# Side-chain changes in a minibinder against YabP

A phenylalanine with two acidic residues next to it in sequence marks the site considered here on YabP, a bacterial sporulation protein. Around it, the target's strands offer nonpolar side chains and backbone groups that can form hydrogen bonds.

Target sequence: MEDKKHNLSIESRNHLSTSGVKDIYSFDENKVVLDTTLGTLTIIGEGLHINKLNIDDGNLVVQGNISSCEYSESKNIRERGKGFFKKVFK

Starting minibinder, 90 residues: PSEKERILNKMEKIIKEMGPPAKVVLKTLRKIRKLVGKDPIEVLRLVKQFVKQLDKYVKSEYFNDLYMLFVQFKNLIREEYPEEWDMINQ

Predicted structure:
């Protein structure tokens, strides 16, 4: 079996279909943050909600008014494994 | 009450409003509550089971509020047990 590729399609700025999703970091009506095989994807909008979800396949569909989609990378995190925010959490 | 407990209470309230069809989901949430702070590997297994069960309710008017709370809970567990999280979510 082939590894799941990350795809993103947006129809009419109100229907977002995506694949290759490994985790959902944040989710509310204005913001969805996804961990994907190609980086962190941040979706900004209004009335955002999940309309289809398949965790095992890494597929989901988000509906709502979409304002922006932004990828961010974690390549510059030499201290990522050091747990900086554990101290703040106590 | 702890933040984890506050989130679990809110989730239980929503699931009860979903009614009898959601009894399986409620049962899994109660298992999670009993094991929080005791068995992190089993809690993480149950969290994965919980989200798969929620897939059936993606069209419920309660799903998105419930899922938003679930993401908050999952993030607290991930932050508390990062090594166990990485092992399971390879």
């Amino acid at each position: 079996m082939e590894d799941k590729k990350h795809n993103l399609s947006i129809e009419s700025r109100n229907h977002l279909s995506t694949s290759g999703v490994k985790d959902i970091y944040s989710f509310d009506e204005n913001k969805v943050v996804l961990d994907t095989t190609l980086g962190t994807l941040t979706i900004i909008g209004e009335g955002l909600h999940i309309n289809k979800l398949n965790i095992d396949d890494g597929n989901l569909v988000v509906q709502g008014n979409i304002s922006s989609c932004e990828y961010s990378e974690s390549k510059n995190i030499r201290e990522r494994g050091k747990g900086f925010f554990k101290k703040v959490f106590k | 009450p702890s933040e984890k407990e506050r989130i679990l209470n809110k989730m239980e309230k929503i699931i009860k409003e979903m009614g009898p069809p959601a009894k399986v989901v409620l049962k899994t949430l109660r298992k999670i509550r009993k094991l929080v702070g005791k068995d992190p590997i089993e809690v993480l297994r149950l969290v994965k089971q919980f989200v798969k069960q929620l897939d059936k309710y993606v069209k419920s008017e309660y799903f998105n509020d419930l899922y938003m709370l679930f993401v908050q809970f999952k993030n607290l567990i991930r932050e508390e047990y990062p090594e166990e999280w990485d092992m399971i979510n390879q």

The structures and binding effects described here are all computed estimates, and they would need confirming by experiment.

That phenylalanine is the target's F27, and binder helix 4 meets it with N64, Y67 and M68. Farther along the helix, binder K74 and R78 pair with target D23. On binder helix 3, V51 rests against target I55 and K52 pairs with target D56. Each step makes one change to the current lead, the best binder so far.

## Step 1: M68K

Predicted engagement of the target wanes with M68K. The methionine lies against target F27 and D28, whereas the lysine variant cannot be placed reliably. With no new contacts to examine, the cause stays open, and the starting design remains the lead.

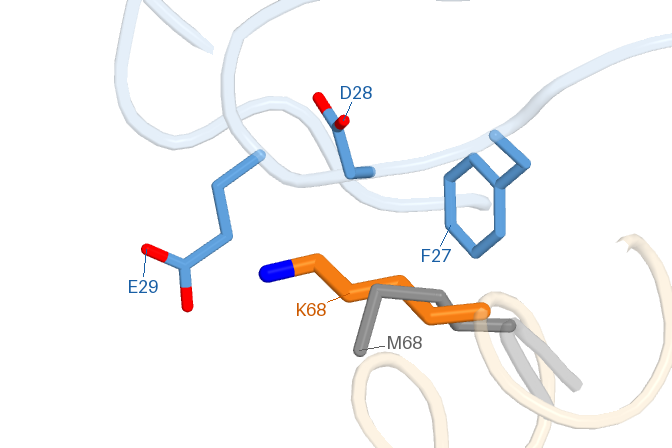
M68K overlaid on the earlier pose, with the old side chain in gray, the new one in orange and target F27, D28 and E29 in blue. Each close-up shows one of several predicted models, with close polar atoms joined by dashes; the text counts only contacts that most of the models share.

## Step 2: K52H

For the binder carrying K52H, modelled association is less favorable than for the current lead. The lysine forms a salt bridge with target D56, and the variant has no dependable pose. Histidine is shorter and mostly uncharged at neutral pH, so it probably cannot maintain that pairing. Lysine stays.

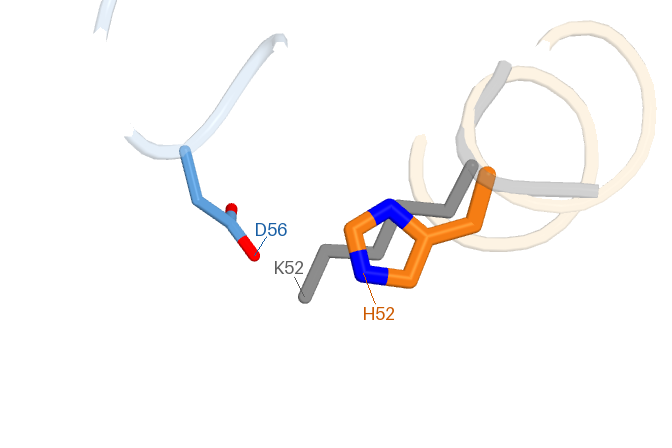
K52H overlaid on the earlier pose, beside target D56.

## Step 3: D55E

The computed outcome for D55E is a gain over the current lead. Aspartate only grazes target L53 and N54. Glutamate settles against both of them and against target I55, and it hydrogen-bonds to the I55 backbone. The charge is the same, so the benefit likely comes from the reach of one extra methylene group. D55E is carried forward.

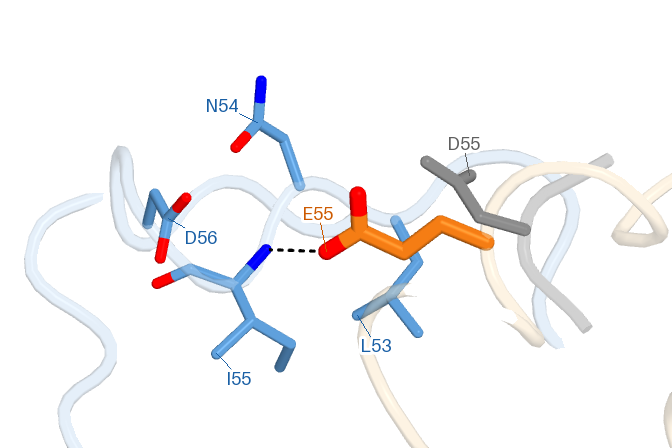
D55E with target L53, N54, I55 and D56.

## Step 4: N64G

With N64G, the prediction is much weaker binding. The asparagine touches target F27 and H49 and hydrogen-bonds to the backbone of target I50, while the variant yields no trustworthy complex. Glycine has no side chain to make these contacts, and its flexibility may also loosen helix 4. The change is dropped.

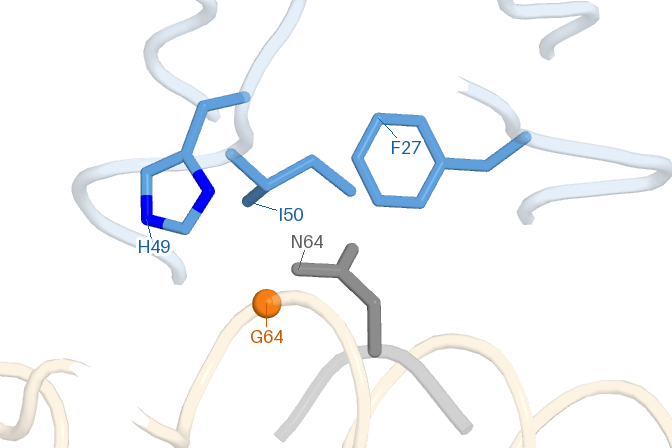
N64G with target F27, H49 and I50.

## Step 5: E55F

Modelled engagement falls sharply with E55F. The variant has no reliable placement to compare with glutamate's fit along target L53, N54 and I55. A phenylalanine side chain cannot supply the hydrogen bond to the target backbone, and its ring may be too bulky here. Glutamate is retained.

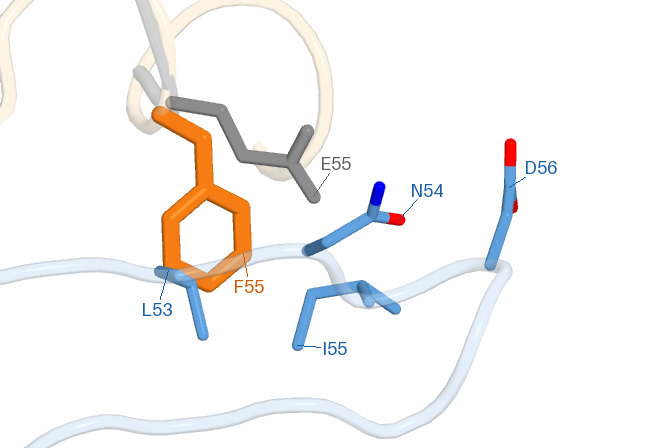
E55F overlaid on the earlier pose, near target L53, N54, I55 and D56.

## Step 6: K52Y

The K52Y binder is predicted to associate less favorably than the current lead. Its position on the target is uncertain, but tyrosine has no positive charge to offer target D56. Together with the histidine result, this suggests that the salt bridge matters, and the lead keeps its lysine.

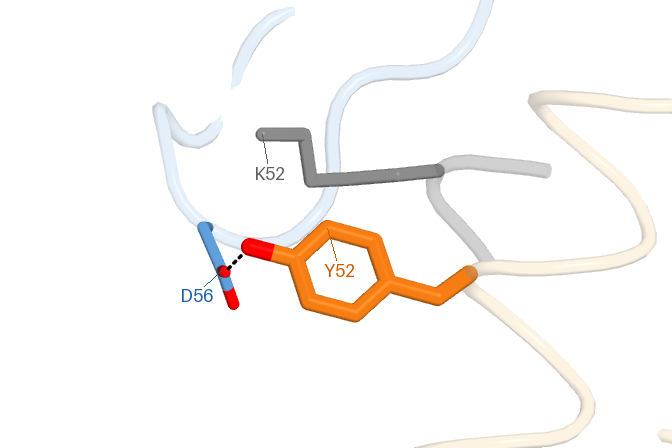
K52Y beside target D56.

## Step 7: Q90I

Against the current lead, Q90I is a wash in the predictions. The binder's terminal glutamine brushes target M1, and isoleucine just as lightly brushes target K22. Neither makes a substantial contact, which probably explains why exchanging polar for nonpolar matters so little. The change is not kept.

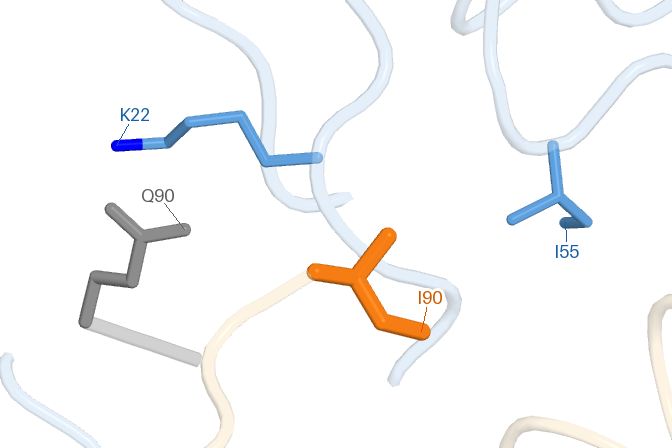
Q90I with the old binder overlaid on the new pose, showing target K22 and I55.

## Step 8: N64D

For N64D, the computed verdict is greatly weakened binding, and no credible pose emerges. Aspartate is about the size of asparagine but lacks the amide group that can donate a hydrogen bond to the backbone of target I50. It also brings a charge next to target F27. Read alongside the glycine result, this points to a need for the neutral amide, which stays.

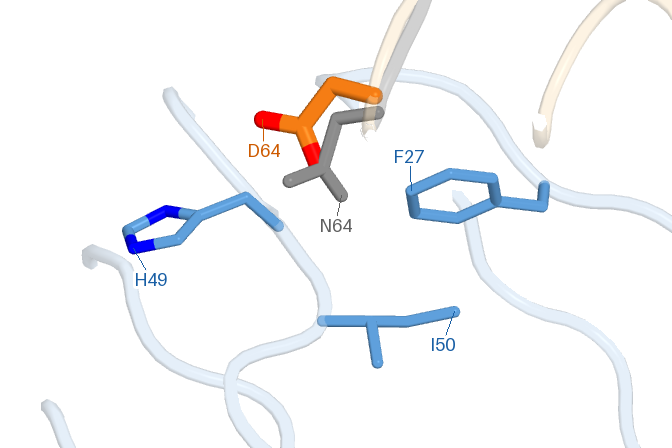
N64D overlaid on the earlier pose, with target F27, H49 and I50.

## Step 9: M68K

Predicted engagement intensifies greatly when M68K is made on the current lead. Lysine preserves methionine's contacts with target F27 and D28 and adds a salt bridge to target E29. Its hydrocarbon stem appears to suit the ring, and its charged tip the acid. Elsewhere, binder K59 gains a hydrogen bond to the backbone of target N51.

The same change loses ground in step 1, and the two backgrounds differ only by D55E. Perhaps the glutamate steadies the complex enough for the lysine to find its partner. The value of a change can depend on the rest of the interface, and M68K now joins the lead.

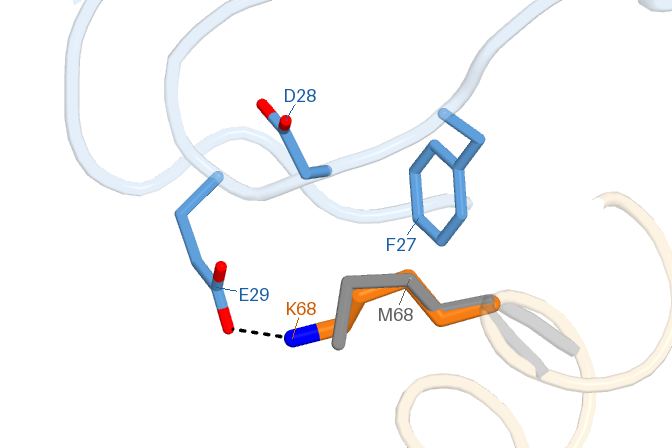
M68K with target F27, D28 and E29.

## Step 10: E55M

With E55M, modelled association is less favorable than for the current lead. Methionine still lies along target L53, N54 and I55, but the hydrogen bond to the I55 backbone is gone. Binder V58 also leaves target I50 and N51, and binder K59 loses its hydrogen bond. Length alone seems insufficient at this position, so glutamate stays.

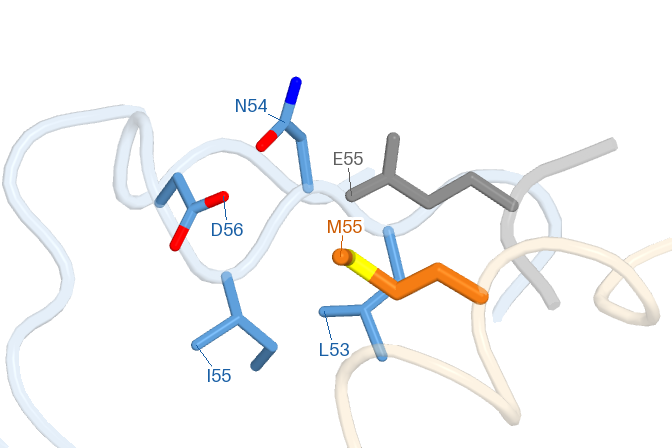
E55M with target L53, N54, I55 and D56.

## Step 11: K74H

The predicted result of K74H is a loss. Lysine makes a salt bridge with target D23 and a hydrogen bond to the backbone of target I24, whereas histidine scarcely reaches D23. Binder R78 picks up a bond to that backbone, apparently without making up the difference. The lead is unchanged.

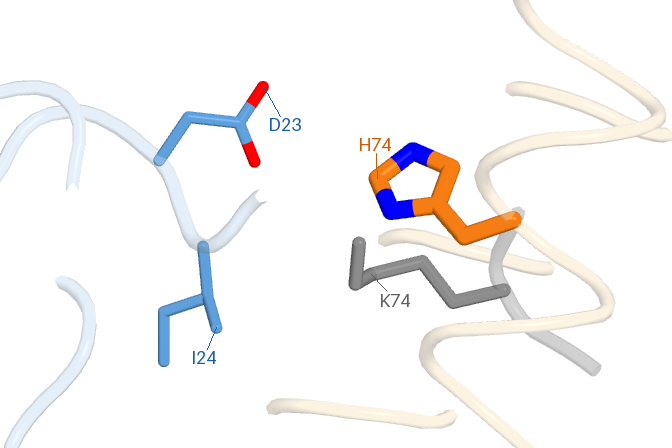
K74H with target D23 and I24.

## Step 12: K68Y

K68Y is expected to weaken binding severely. Tyrosine keeps the contacts with target F27 and D28 but gives up the salt bridge to target E29. Methionine, lysine and tyrosine all cover this patch, so the positive charge is the likeliest source of lysine's advantage in this background. Lysine is kept.

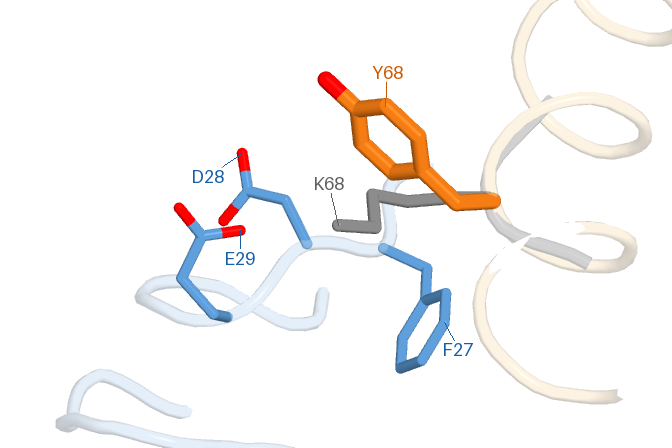
K68Y with target F27, D28 and E29.

## Step 13: V47L

Computed engagement strengthens with V47L. Valine has no lasting contact with the target, while the longer leucine reaches F84 in a target loop. The neighboring binder K48 now also lies against target F84 and V88 and hydrogen-bonds to the F84 backbone. A nonpolar contact with the ring plausibly holds the loop where other residues can meet it. V47L is carried forward.

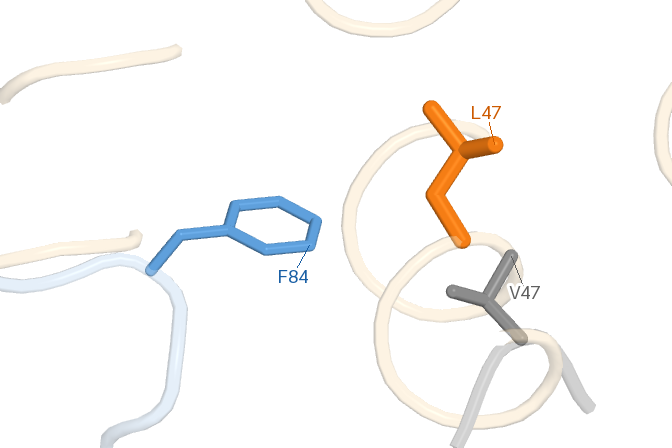
V47L beside target F84.

## Step 14: N89D

For the N89D binder, predicted association falls behind that of the current lead. The asparagine, on helix 5, touches target G83 and F84, and its backbone hydrogen-bonds to that of G83. Aspartate holds no steady contact. Binder K48 also loses its bond to target F84 and its contact with target V88, and binder D86 loses a salt bridge to target K82. The added charge may unsettle the loop as a whole, and asparagine stays.

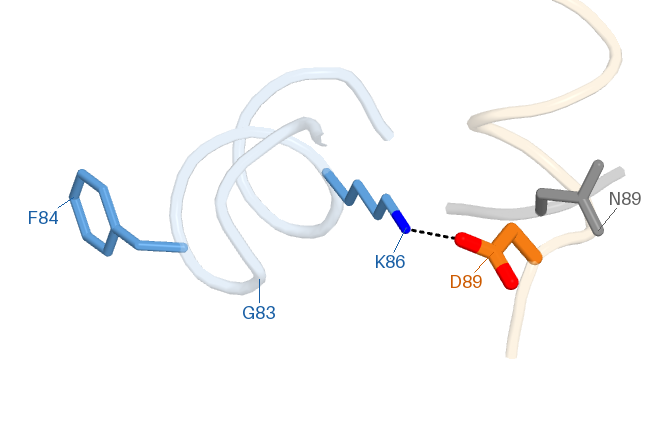
N89D with target G83, F84 and K86.

## Step 15: K74F

K74F comes out as a modelled loss. In the current lead, this lysine touches target F84 as well as bonding to target D23 and I24, and phenylalanine sustains none of these contacts. The binder shifts, bringing its Y67 onto target L53 and taking its K48 off target F84 and V88. As with histidine, a ring seems a poor substitute for a long, charged side chain. The change is dropped.

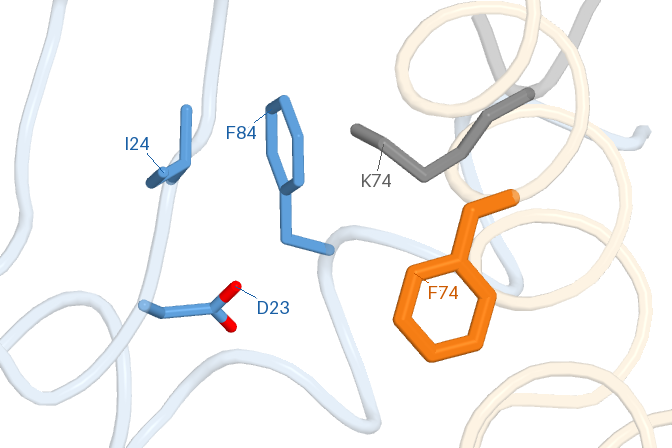
K74F with target D23, I24 and F84.

## Step 16: Y67L

For Y67L, the prediction is improved binding. Tyrosine contacts target I24, F27 and I50, and leucine keeps I24 and F27. Binder V58 also parts from target I50, binder K59 loses its bond to target N51, and binder D86 no longer sits near the like-charged target E79.

Relief of that repulsion, or an easier fit for the smaller side chain, may help, but the contacts do not clearly explain the gain. Y67L enters the lead.

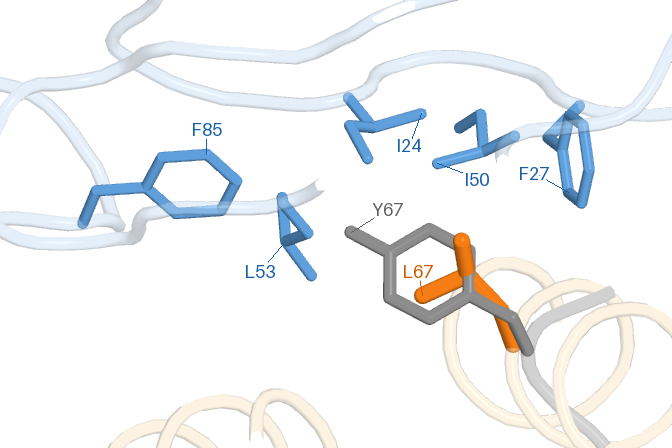
Y67L with target I24, F27, I50, L53 and F85.

## Step 17: V51R

Engagement is predicted to wane with V51R. Arginine keeps valine's contact with target I55 and adds a salt bridge to target D23, but the pose moves. Binder L67 gains target L53, while binder R45 loses target V88 and binder K48 loses target F84. The new bridge probably does not repay what is given up at the loop, and valine stays.

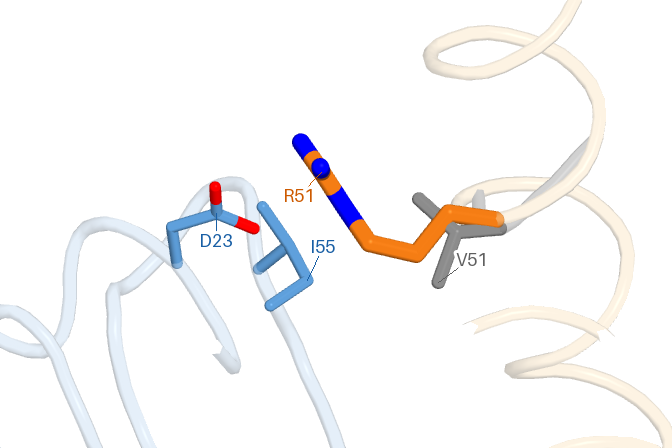
V51R with the old binder overlaid on the new pose, showing target D23 and I55.

## Step 18: E55D

For the binder carrying E55D, computed association is far less favorable than for the current lead. Aspartate retains the contact with target L53 and the hydrogen bond to the backbone of target I55. However, it loses target N54, and binder R45 slips off target V88. The direction agrees with step 3 and suggests that reach matters, although these modest differences do not fully explain so large a drop. Glutamate is retained.

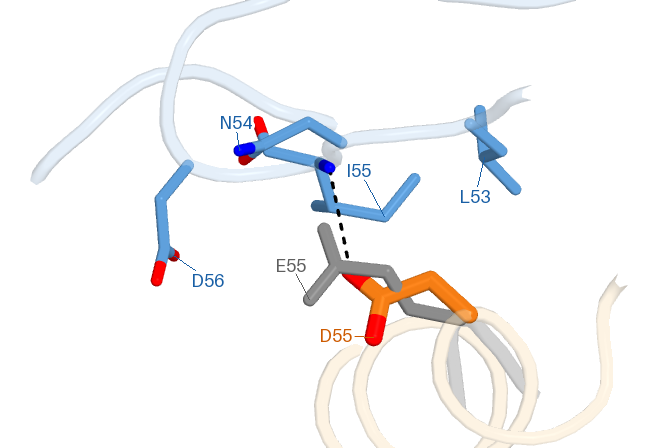
E55D with target L53, N54, I55 and D56.

## The resulting design: V47L, D55E, Y67L and M68K

The best design overall is the lead from step 16. It has a confidently modelled interface and is predicted to bind far better than the start.

Final sequence: PSEKERILNKMEKIIKEMGPPAKVVLKTLRKIRKLVGKDPIEVLRLLKQFVKQLEKYVKSEYFNDLLKLFVQFKNLIREEYPEEWDMINQ

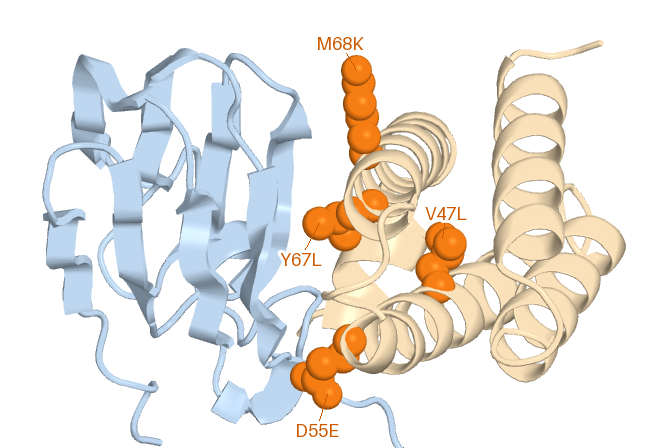
The whole final complex, with the target in pale blue, the binder in pale orange and the side chains that differ from the start as orange spheres.

## What YabP wants from a binder

Along the target's strands, the predictions favor polar side chains that reach the backbone. These are glutamate at binder position 55 for target I55, asparagine at 64 for target I50, and lysine at 74 for target I24. They also favor positive charges facing the target's acids, with binder lysines 52, 68 and 74 opposite target D56, E29 and D23, respectively. The benefit of lysine at 68 appears only once glutamate occupies 55.

For nonpolar contacts, the predictions favor aliphatic side chains: leucine at binder position 67 against target I24 and F27, valine at 51 against target I55, and leucine at 47 against target F84. Binder K48 and N89 also meet the loop around that second phenylalanine.

The predictions argue against rings in place of the three paired lysines, glycine or aspartate at 64, a shorter or nonpolar residue at 55, and aspartate at 89. Arginine at 51 is also disfavored despite its extra salt bridge, so any new contact should be weighed against what it displaces elsewhere.